Side-chain swaps in an antibody against an ABM domain protein

The binder, an antibody Fv, covers a largely helical surface of an ABM domain-containing protein from Pseudomonadota, along with a neighbouring loop and strand. The helices mix glutamines and acidic residues with leucines, while the loop and strand offer prolines and other nonpolar side chains. All structures and binding effects here are computed, and none is measured.

Target: MLLLLAQLQAKTAARGEVKTILERLVASTQDEAGNIFYAVHQQQDQPDNFMVYELYRDQAACDVHLQSEPVTAALQGMEALLENPPVITFCDTLAHTSMKA

Starting design: VH: EVQLLESGGGLVQPGGSLRLSCAASGFSFSWSIMSWVRQAPGKGLEWVSSIFWDGINIYYADSVKGRFTISRDNSKNTLYLQMNSLRAEDTAVYYCAREALLKYKPPRFEDVWGQGTTVTVSS VL: QAVLTQPASLSASPGASASLTCTLRSGLSVGDYIIIWYQQKPGSPPQYLLRYLSDSKKQQGSGVPSRFSGSKDASANAGILLISGLQSEDEADYYCMIIQSFRWVFGGGTKLTVL

This is the structural model for those sequences.
């Protein structure tokens, strides 16, 4: 499995719009067979900061997601809303729990 | 309106060094993934290196790893390729390309390529 | 073992169709990849033609005629570029490409001759 961790810093006035765009990405990603898990988080002490936790079956699934229209459109739409482009970190998954009900 | 203009090619001896530049205009360079692709005379396309907008996520072909360094200056909208320890097999036209992944705007969603700059490594 | 294999050459008559294949190596599934196609004429940079993941997730390049189309043959593990109604200006080199682990991986190219 492959982790993609994205860190985004919204401009304060645009925080709500960034949140909405990221929540829409959750919905569009739900239909991607190669995505295992996709979650948007907001930092508790700095609410302008968002983290997107993305797990993919493999590198090919991650590459397809990053090239997809919903993602590319969302990144383009956020260009004026973020302080900087997202910081992206890629990791190999070493261990995980089973999903709990 | 999107333009990529490569420069810095030339004739160089084996073991020498050369720095390629790619001047970009007409798009948000600081939000792009940029790549170098080369083509030896009479041969196919070979990807060389890519760099994300943050200057941190950087990837190299095995054939150039350790000898070439990709970099970018977002304040100058310029992509660079520092080529060290040059070999005859590095002789090629070098293209600068913007990857379509992070440049979407209806109706266009495609890669953009420069015209290339020629590097000749010869005694 | 090449990641993408293309036939070195293909010939076809004006007005006919050409089907250019891009076969992924064993261990990769064509269904998992966006297949990107380029045309290159002598002395010019490659020109983007189209990209194809599926019939619902594809994109044609600006100004690329509709007689160029992409598809996949799952049984052959291959991407397909179909050029219908061949014209003399379609004589060119054609490359397929995938992105694998953030690397651009090109096929060897097919030289299409229109006789």

Binder residues are marked HC (heavy chain) or LC (light chain), and unmarked residues belong to the target. Numbering is sequential along each chain. The starting design is the initial running best.

Problem. What happens on swapping HC Trp31 to Ile and LC Asp32 to Phe?

Solution. The mutant comes out far behind in the prediction and is dropped. In the starting design, HC Trp31 of CDR-H1 lies across the target's Glu79, Leu82, Pro85 and Pro86, and LC Asp32 of CDR-L1 forms a salt bridge with Arg57. The mutant cannot be placed reliably on the target, so its contacts are unknown. Losing the broad ring, the charge pair or both may be responsible.

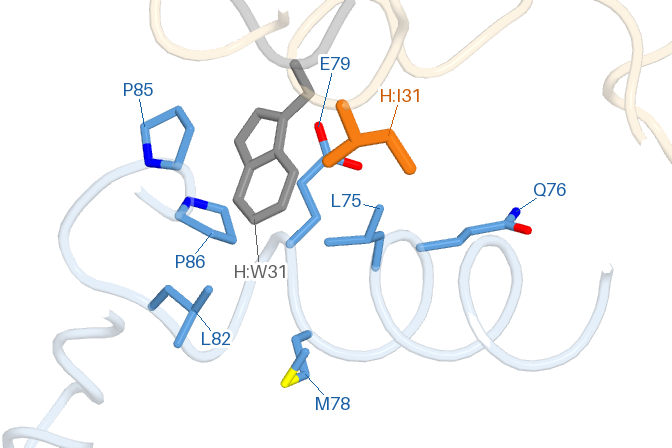
HC Trp31 to Ile, with the old side chain gray, the new one orange, and target residues including Glu79, Leu82, Pro85 and Pro86 blue. The close-ups each come from a single predicted structure, whose polar contacts are dashed; only those that persist from model to model count as bonds in the text.

Problem. How does HC Lys103 to Gln fare with LC Phe102 to Arg?

Solution. The pair is predicted to be helpful, and this mutant becomes the running best. In CDR-L3, LC Arg102 keeps the phenylalanine's contacts with Gln59 and Phe90 and adds a hydrogen bond to Gln59. Its long stem and polar tip plausibly suit this mixed patch. In CDR-H3, HC Gln103 grazes Thr72 where the lysine had no lasting contact, and nearby HC Tyr104 now reaches Leu75 and Glu79. Either swap could supply the gain.

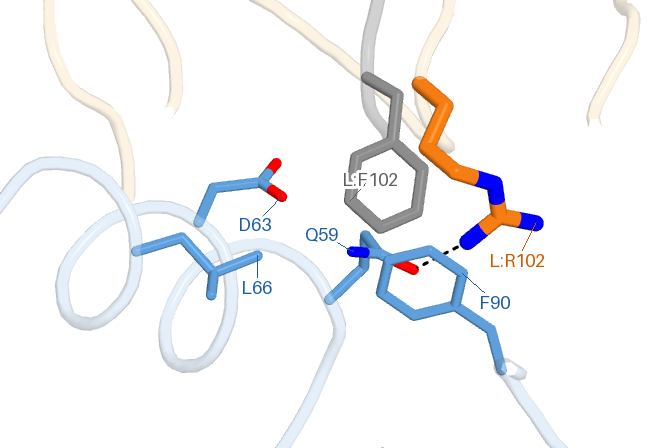
LC Phe102 to Arg beside target Gln59, Asp63, Leu66 and Phe90.

Problem. What follows from HC Trp53 to Met and HC Arg108 to Tyr?

Solution. Together they are predicted to be harmless but no improvement, so the running best stays. In CDR-H2, methionine keeps the tryptophan's contact with Pro85 but loses Ile88 and a hydrogen bond to the Pro86 backbone. In CDR-H3, tyrosine gives up arginine's salt bridge with Glu69, rests against Thr72 and Gln76, and hydrogen-bonds to the latter. Gains and losses may cancel.

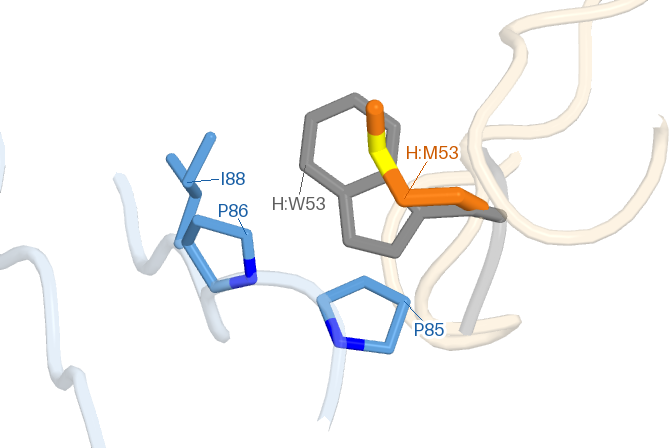
HC Trp53 to Met beside target Pro85, Pro86 and Ile88.

Problem. Where do HC Phe109 to His and LC Ile34 to Tyr leave the design?

Solution. It comes out far ahead in the prediction, and both swaps are carried forward. HC His109 in CDR-H3 keeps a ring against Glu69 and Thr72 and donates a hydrogen bond to Glu69, which phenylalanine cannot do. LC Tyr34 in CDR-L1 retains isoleucine's contact with Val64 and extends to Gln67, previously covered by HC Phe109. Polar rings seem to suit this stretch, though their shares cannot be separated.

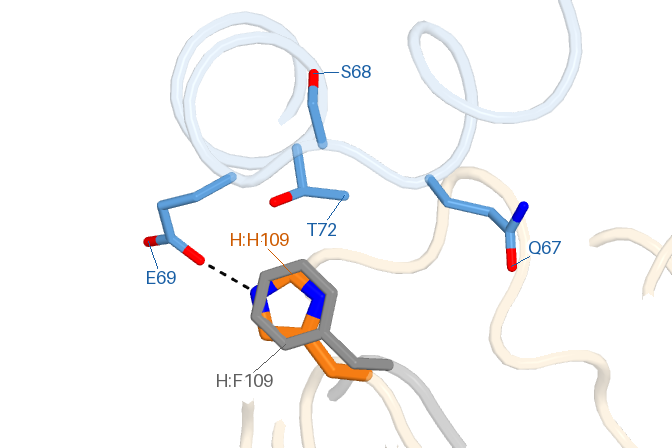
HC Phe109 to His beside target Gln67, Ser68, Glu69 and Thr72.

Problem. What is the effect of HC Leu102 to Val with LC Ser101 to Gly?

Solution. This mutant is predicted to bind more weakly and is set aside. HC Leu102 in CDR-H3 spans Leu66 and Leu75, whereas the shorter valine reaches only Leu75. HC Tyr104 also loses a hydrogen bond to Glu79. LC Gly101 in CDR-L3 preserves serine's backbone hydrogen bond to Asp63, so the visible losses lie in the heavy chain, although glycine's flexibility could also cost something.

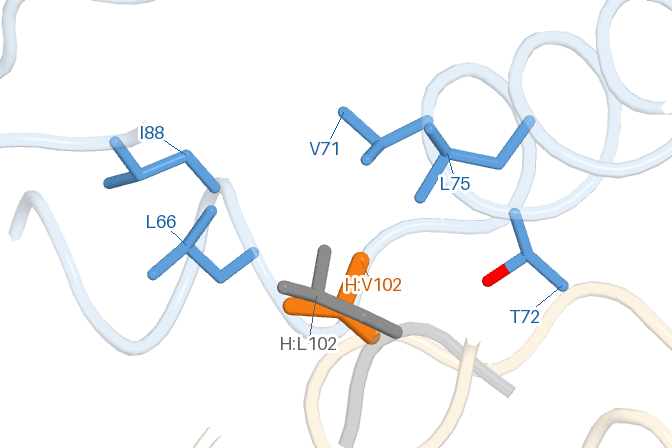
HC Leu102 to Val near target Leu66, Val71, Leu75 and Ile88.

Problem. How do HC Phe52 to Trp and LC Ser101 to Thr compare with the running best?

Solution. Tighter binding is predicted, making this the new running best. In CDR-H2, the phenylalanine met only Phe90, while the larger tryptophan covers Ile88 too, a contact HC Trp53 gives up. LC Thr101 keeps the backbone bond to Asp63 and, with an extra methyl group, leans against Gln59. Both swaps may fill spare room.

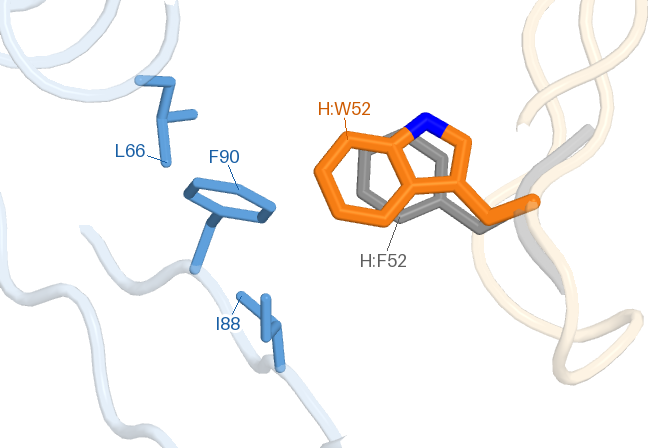
HC Phe52 to Trp beside target Leu66, Ile88 and Phe90.

Problem. What do HC Tyr104 to Lys and LC Thr101 to Ser do?

Solution. They are predicted to be very harmful, and neither is kept. The CDR-H3 tyrosine lies along Leu75, Gln76 and Glu79 and hydrogen-bonds to Glu79. Lysine retains only Gln76, and the salt bridge from HC Lys105 to Glu79 disappears. LC Ser101 loses the Gln59 contact. Even near an acid, positive charge appears a poor substitute for the ring.

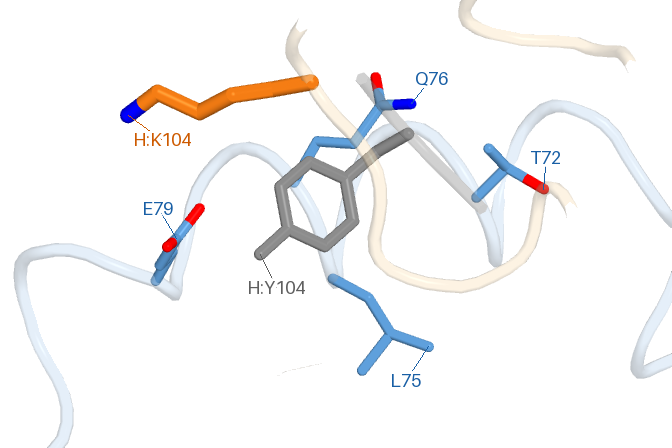
HC Tyr104 to Lys beside target Thr72, Leu75, Gln76 and Glu79.

Problem. How does the design respond to HC Asn57 to Tyr and HC His109 to Phe?

Solution. It falls behind in the prediction, so the running best stands. HC Tyr57 in CDR-H2 keeps asparagine's hydrogen bond to the Ile88 backbone, adds one to the Phe90 backbone and rests on both residues. HC Phe109 still meets Glu69 and Thr72 but lacks histidine's hydrogen bond to Glu69, and HC Arg108 loses its salt bridge there. Depriving that acid of partners may outweigh the added contacts.

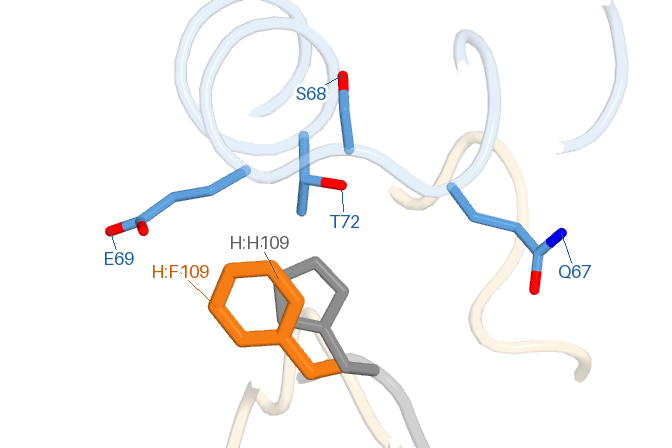
HC His109 to Phe beside target Gln67, Ser68, Eglu69 and Thr72.

Problem. What results from HC His109 to Ala plus LC Arg102 to Asn?

Solution. Much weaker binding is predicted, and the mutant is discarded. Alanine keeps none of histidine's hold on Glu69 and Thr72. LC Asn102 only brushes Gln59, Asp63 and Phe90, where arginine bonded to Gln59 and lay against Phe90. Both replacements are probably too short.

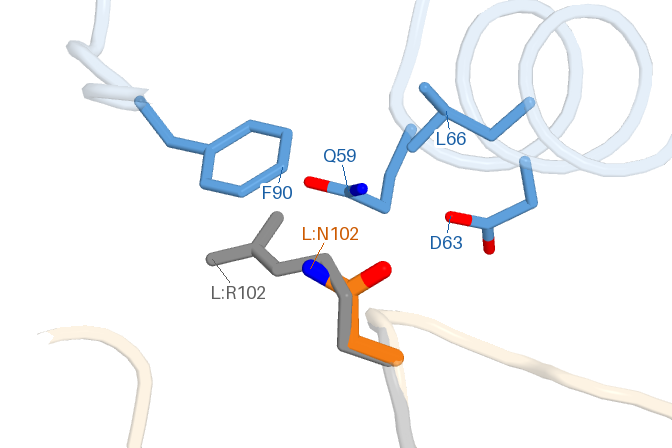
LC Arg102 to Asn beside target Gln59, Asp63, Leu66 and Phe90.

Problem. How does a mutant with HC Gln103 to Leu and HC Tyr104 to Glu fare?

Solution. The prediction puts it far behind the running best, which stays. HC Leu103 gains contact with Leu75 and Gln76, but HC Glu104 offers only a backbone hydrogen bond to Gln76 in place of tyrosine's broad coverage. HC Leu101 and HC Leu102 also come away from Gln67 and Leu66 respectively, suggesting that CDR-H3 sits less snugly.

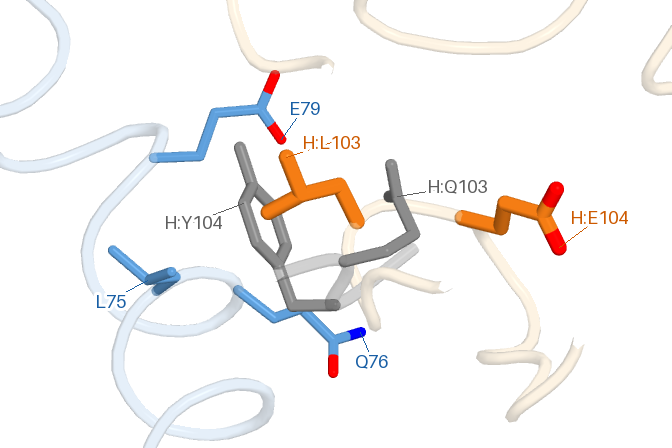
HC Tyr104 to Glu and HC Gln103 to Leu near target Leu75, Gln76 and Glu79, with the old binder overlaid on the new pose.

Problem. What about HC Tyr104 to Asp with HC Arg108 to His?

Solution. This pair is predicted to be very harmful and is dropped. Aspartate forfeits the ring's contacts and puts negative charge near Glu79, where repulsion is likely. Histidine touches Gln76 but replaces neither arginine's hydrogen bond there nor its salt bridge with Glu69. The bridge from HC Lys105 to Glu79 goes too.

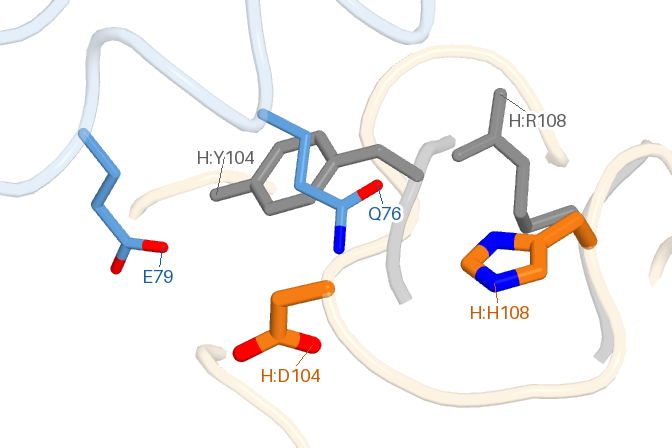
HC Tyr104 to Asp and HC Arg108 to His near target Gln76 and Glu79, with the old binder overlaid on the new pose.

Problem. What changes with HC Leu102 to Ile and HC Tyr104 to Gly?

Solution. The mutant is predicted to bind more weakly and is not kept. Isoleucine meets Leu75 instead of Leu66, and glycine leaves only faint contact with Gln76 where the tyrosine lay. The setback is smaller than with charged replacements for HC Tyr104. Charge may carry an extra cost there, but the accompanying swaps differ.

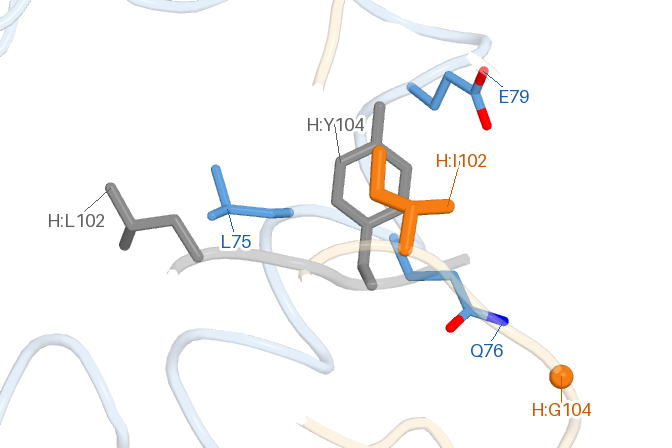
HC Tyr104 to Gly and HC Leu102 to Ile near target Leu75, Gln76 and Glu79, with the old binder overlaid on the new pose.

Problem. Where do HC Asn57 to Val and HC Arg108 to Asn place the design?

Solution. It lands far behind in the prediction, leaving the running best unchanged. Valine's side chain cannot make asparagine's hydrogen bond to the Ile88 backbone. HC Asn108, short and neutral, holds neither Glu69 nor Gln76. HC Tyr104 also parts from Leu75 and Glu79, so the disturbance seems to spread.

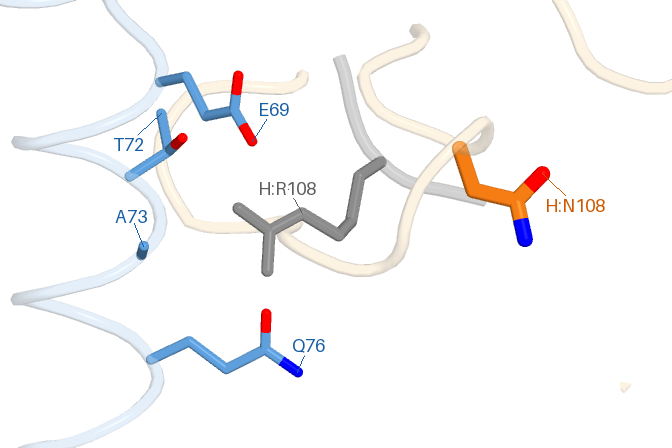
HC Arg108 to Asn beside target Glu69, Thr72, Ala73 and Gln76.

Problem. What is the outcome of LC Tyr33 to Phe and LC Tyr34 to Ser?

Solution. Binding is predicted to be much weaker, so both CDR-L1 tyrosines stay. LC Phe33 loses the contact with Ala60, and LC Ser34 merely skims Gln67 where tyrosine covered it and Val64. HC His109 also loses its hydrogen bond to Glu69. The missing hydroxyl and the missing ring could each contribute.

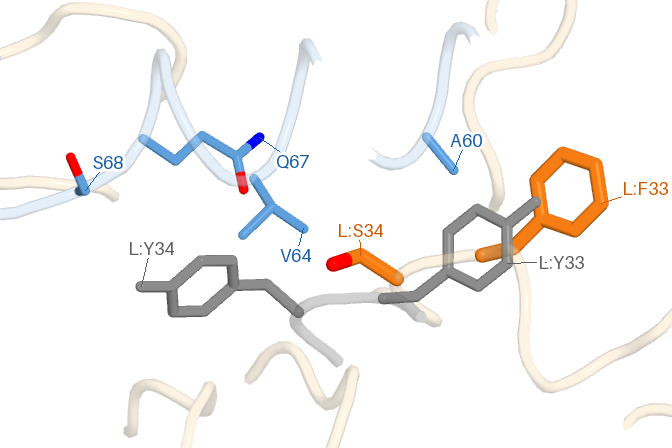
LC Tyr34 to Ser and LC Tyr33 to Phe beside target Ala60, Val64, Gln67 and Ser68.

Problem. How do HC Trp31 to Leu and HC Trp52 to Phe turn out?

Solution. The mutant comes out far behind in the prediction and is set aside. HC Trp31 spreads over Leu75, Glu79, Leu82, Asn84, Pro85 and Pro86, of which leucine keeps only Glu79. HC Phe52 still meets Ile88 and Phe90, so losing HC Trp31 is the likelier cause, though it is not isolated. Farther off, HC His109 separates from Glu69.

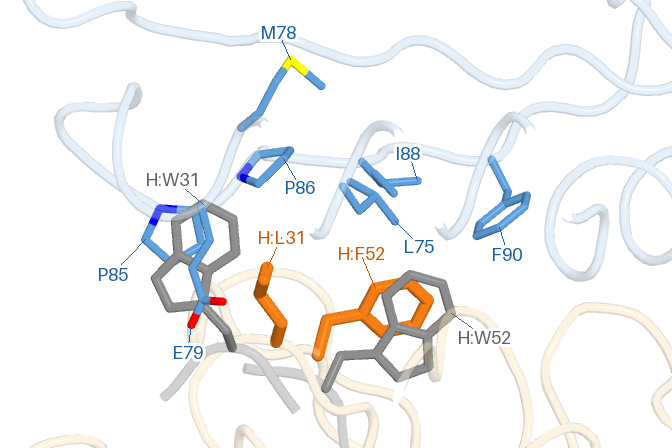
HC Trp31 to Leu and HC Trp52 to Phe near target Leu75, Glu79, Pro85, Pro86, Ile88 and Phe90.

The overall best design carries HC Phe52 to Trp, HC Lys103 to Gln, HC Phe109 to His, LC Ile34 to Tyr, LC Ser101 to Thr and LC Phe102 to Arg. It comes out far ahead of the start in the prediction, with a confidently modelled interface.

Final design: VH: EVQLLESGGGLVQPGGSLRLSCAASGFSFSWSIMSWVRQAPGKGLEWVSSIWWDGINIYYADSVKGRFTISRDNSKNTLYLQMNSLRAEDTAVYYCAREALLQYKPPRHEDVWGQGTTVTVSS VL: QAVLTQPASLSASPGASASLTCTLRSGLSVGDYYIIWYQQKPGSPPQYLLRYLSDSKKQQGSGVPSRFSGSKDASANAGILLISGLQSEDEADYYCMIIQTRRWVFGGGTKLTVL

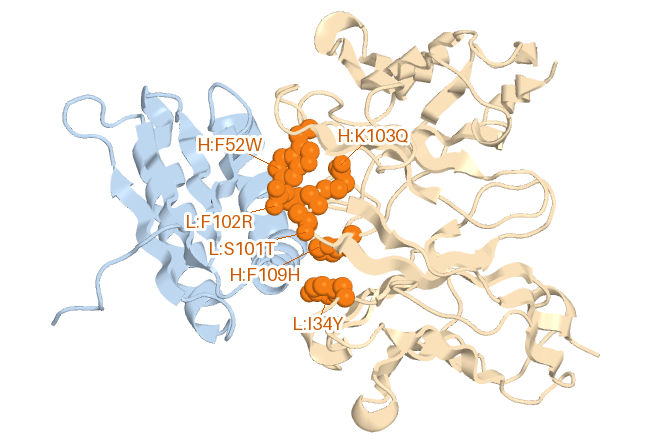
The whole final complex, with the target pale blue, the binder pale orange and side chains that differ from the start as orange spheres.

Because the swaps come in pairs, preferences at single positions are inferences. The predictions favor large aromatic side chains on the target's nonpolar patches: HC Trp31 by Leu82 and the prolines, HC Trp52 over Ile88 and Phe90, HC Tyr104 along Leu75 and Glu79, and LC Tyr33 and LC Tyr34 at Ala60 and Val64. Leucine at HC 102 appears to have the reach for Leu66, and threonine at LC 101 the bulk for Gln59.

They also favor partners for the target's polar groups: HC Arg108 and HC His109 for Glu69, LC Arg102 for Gln59, and a hydrogen-bonding side chain at HC 57 for the Ile88 backbone. They disfavor shrinking the aromatic anchors, putting charge at HC 104, shortening the long polar side chains, and leaving Glu69 without a hydrogen bond or countercharge.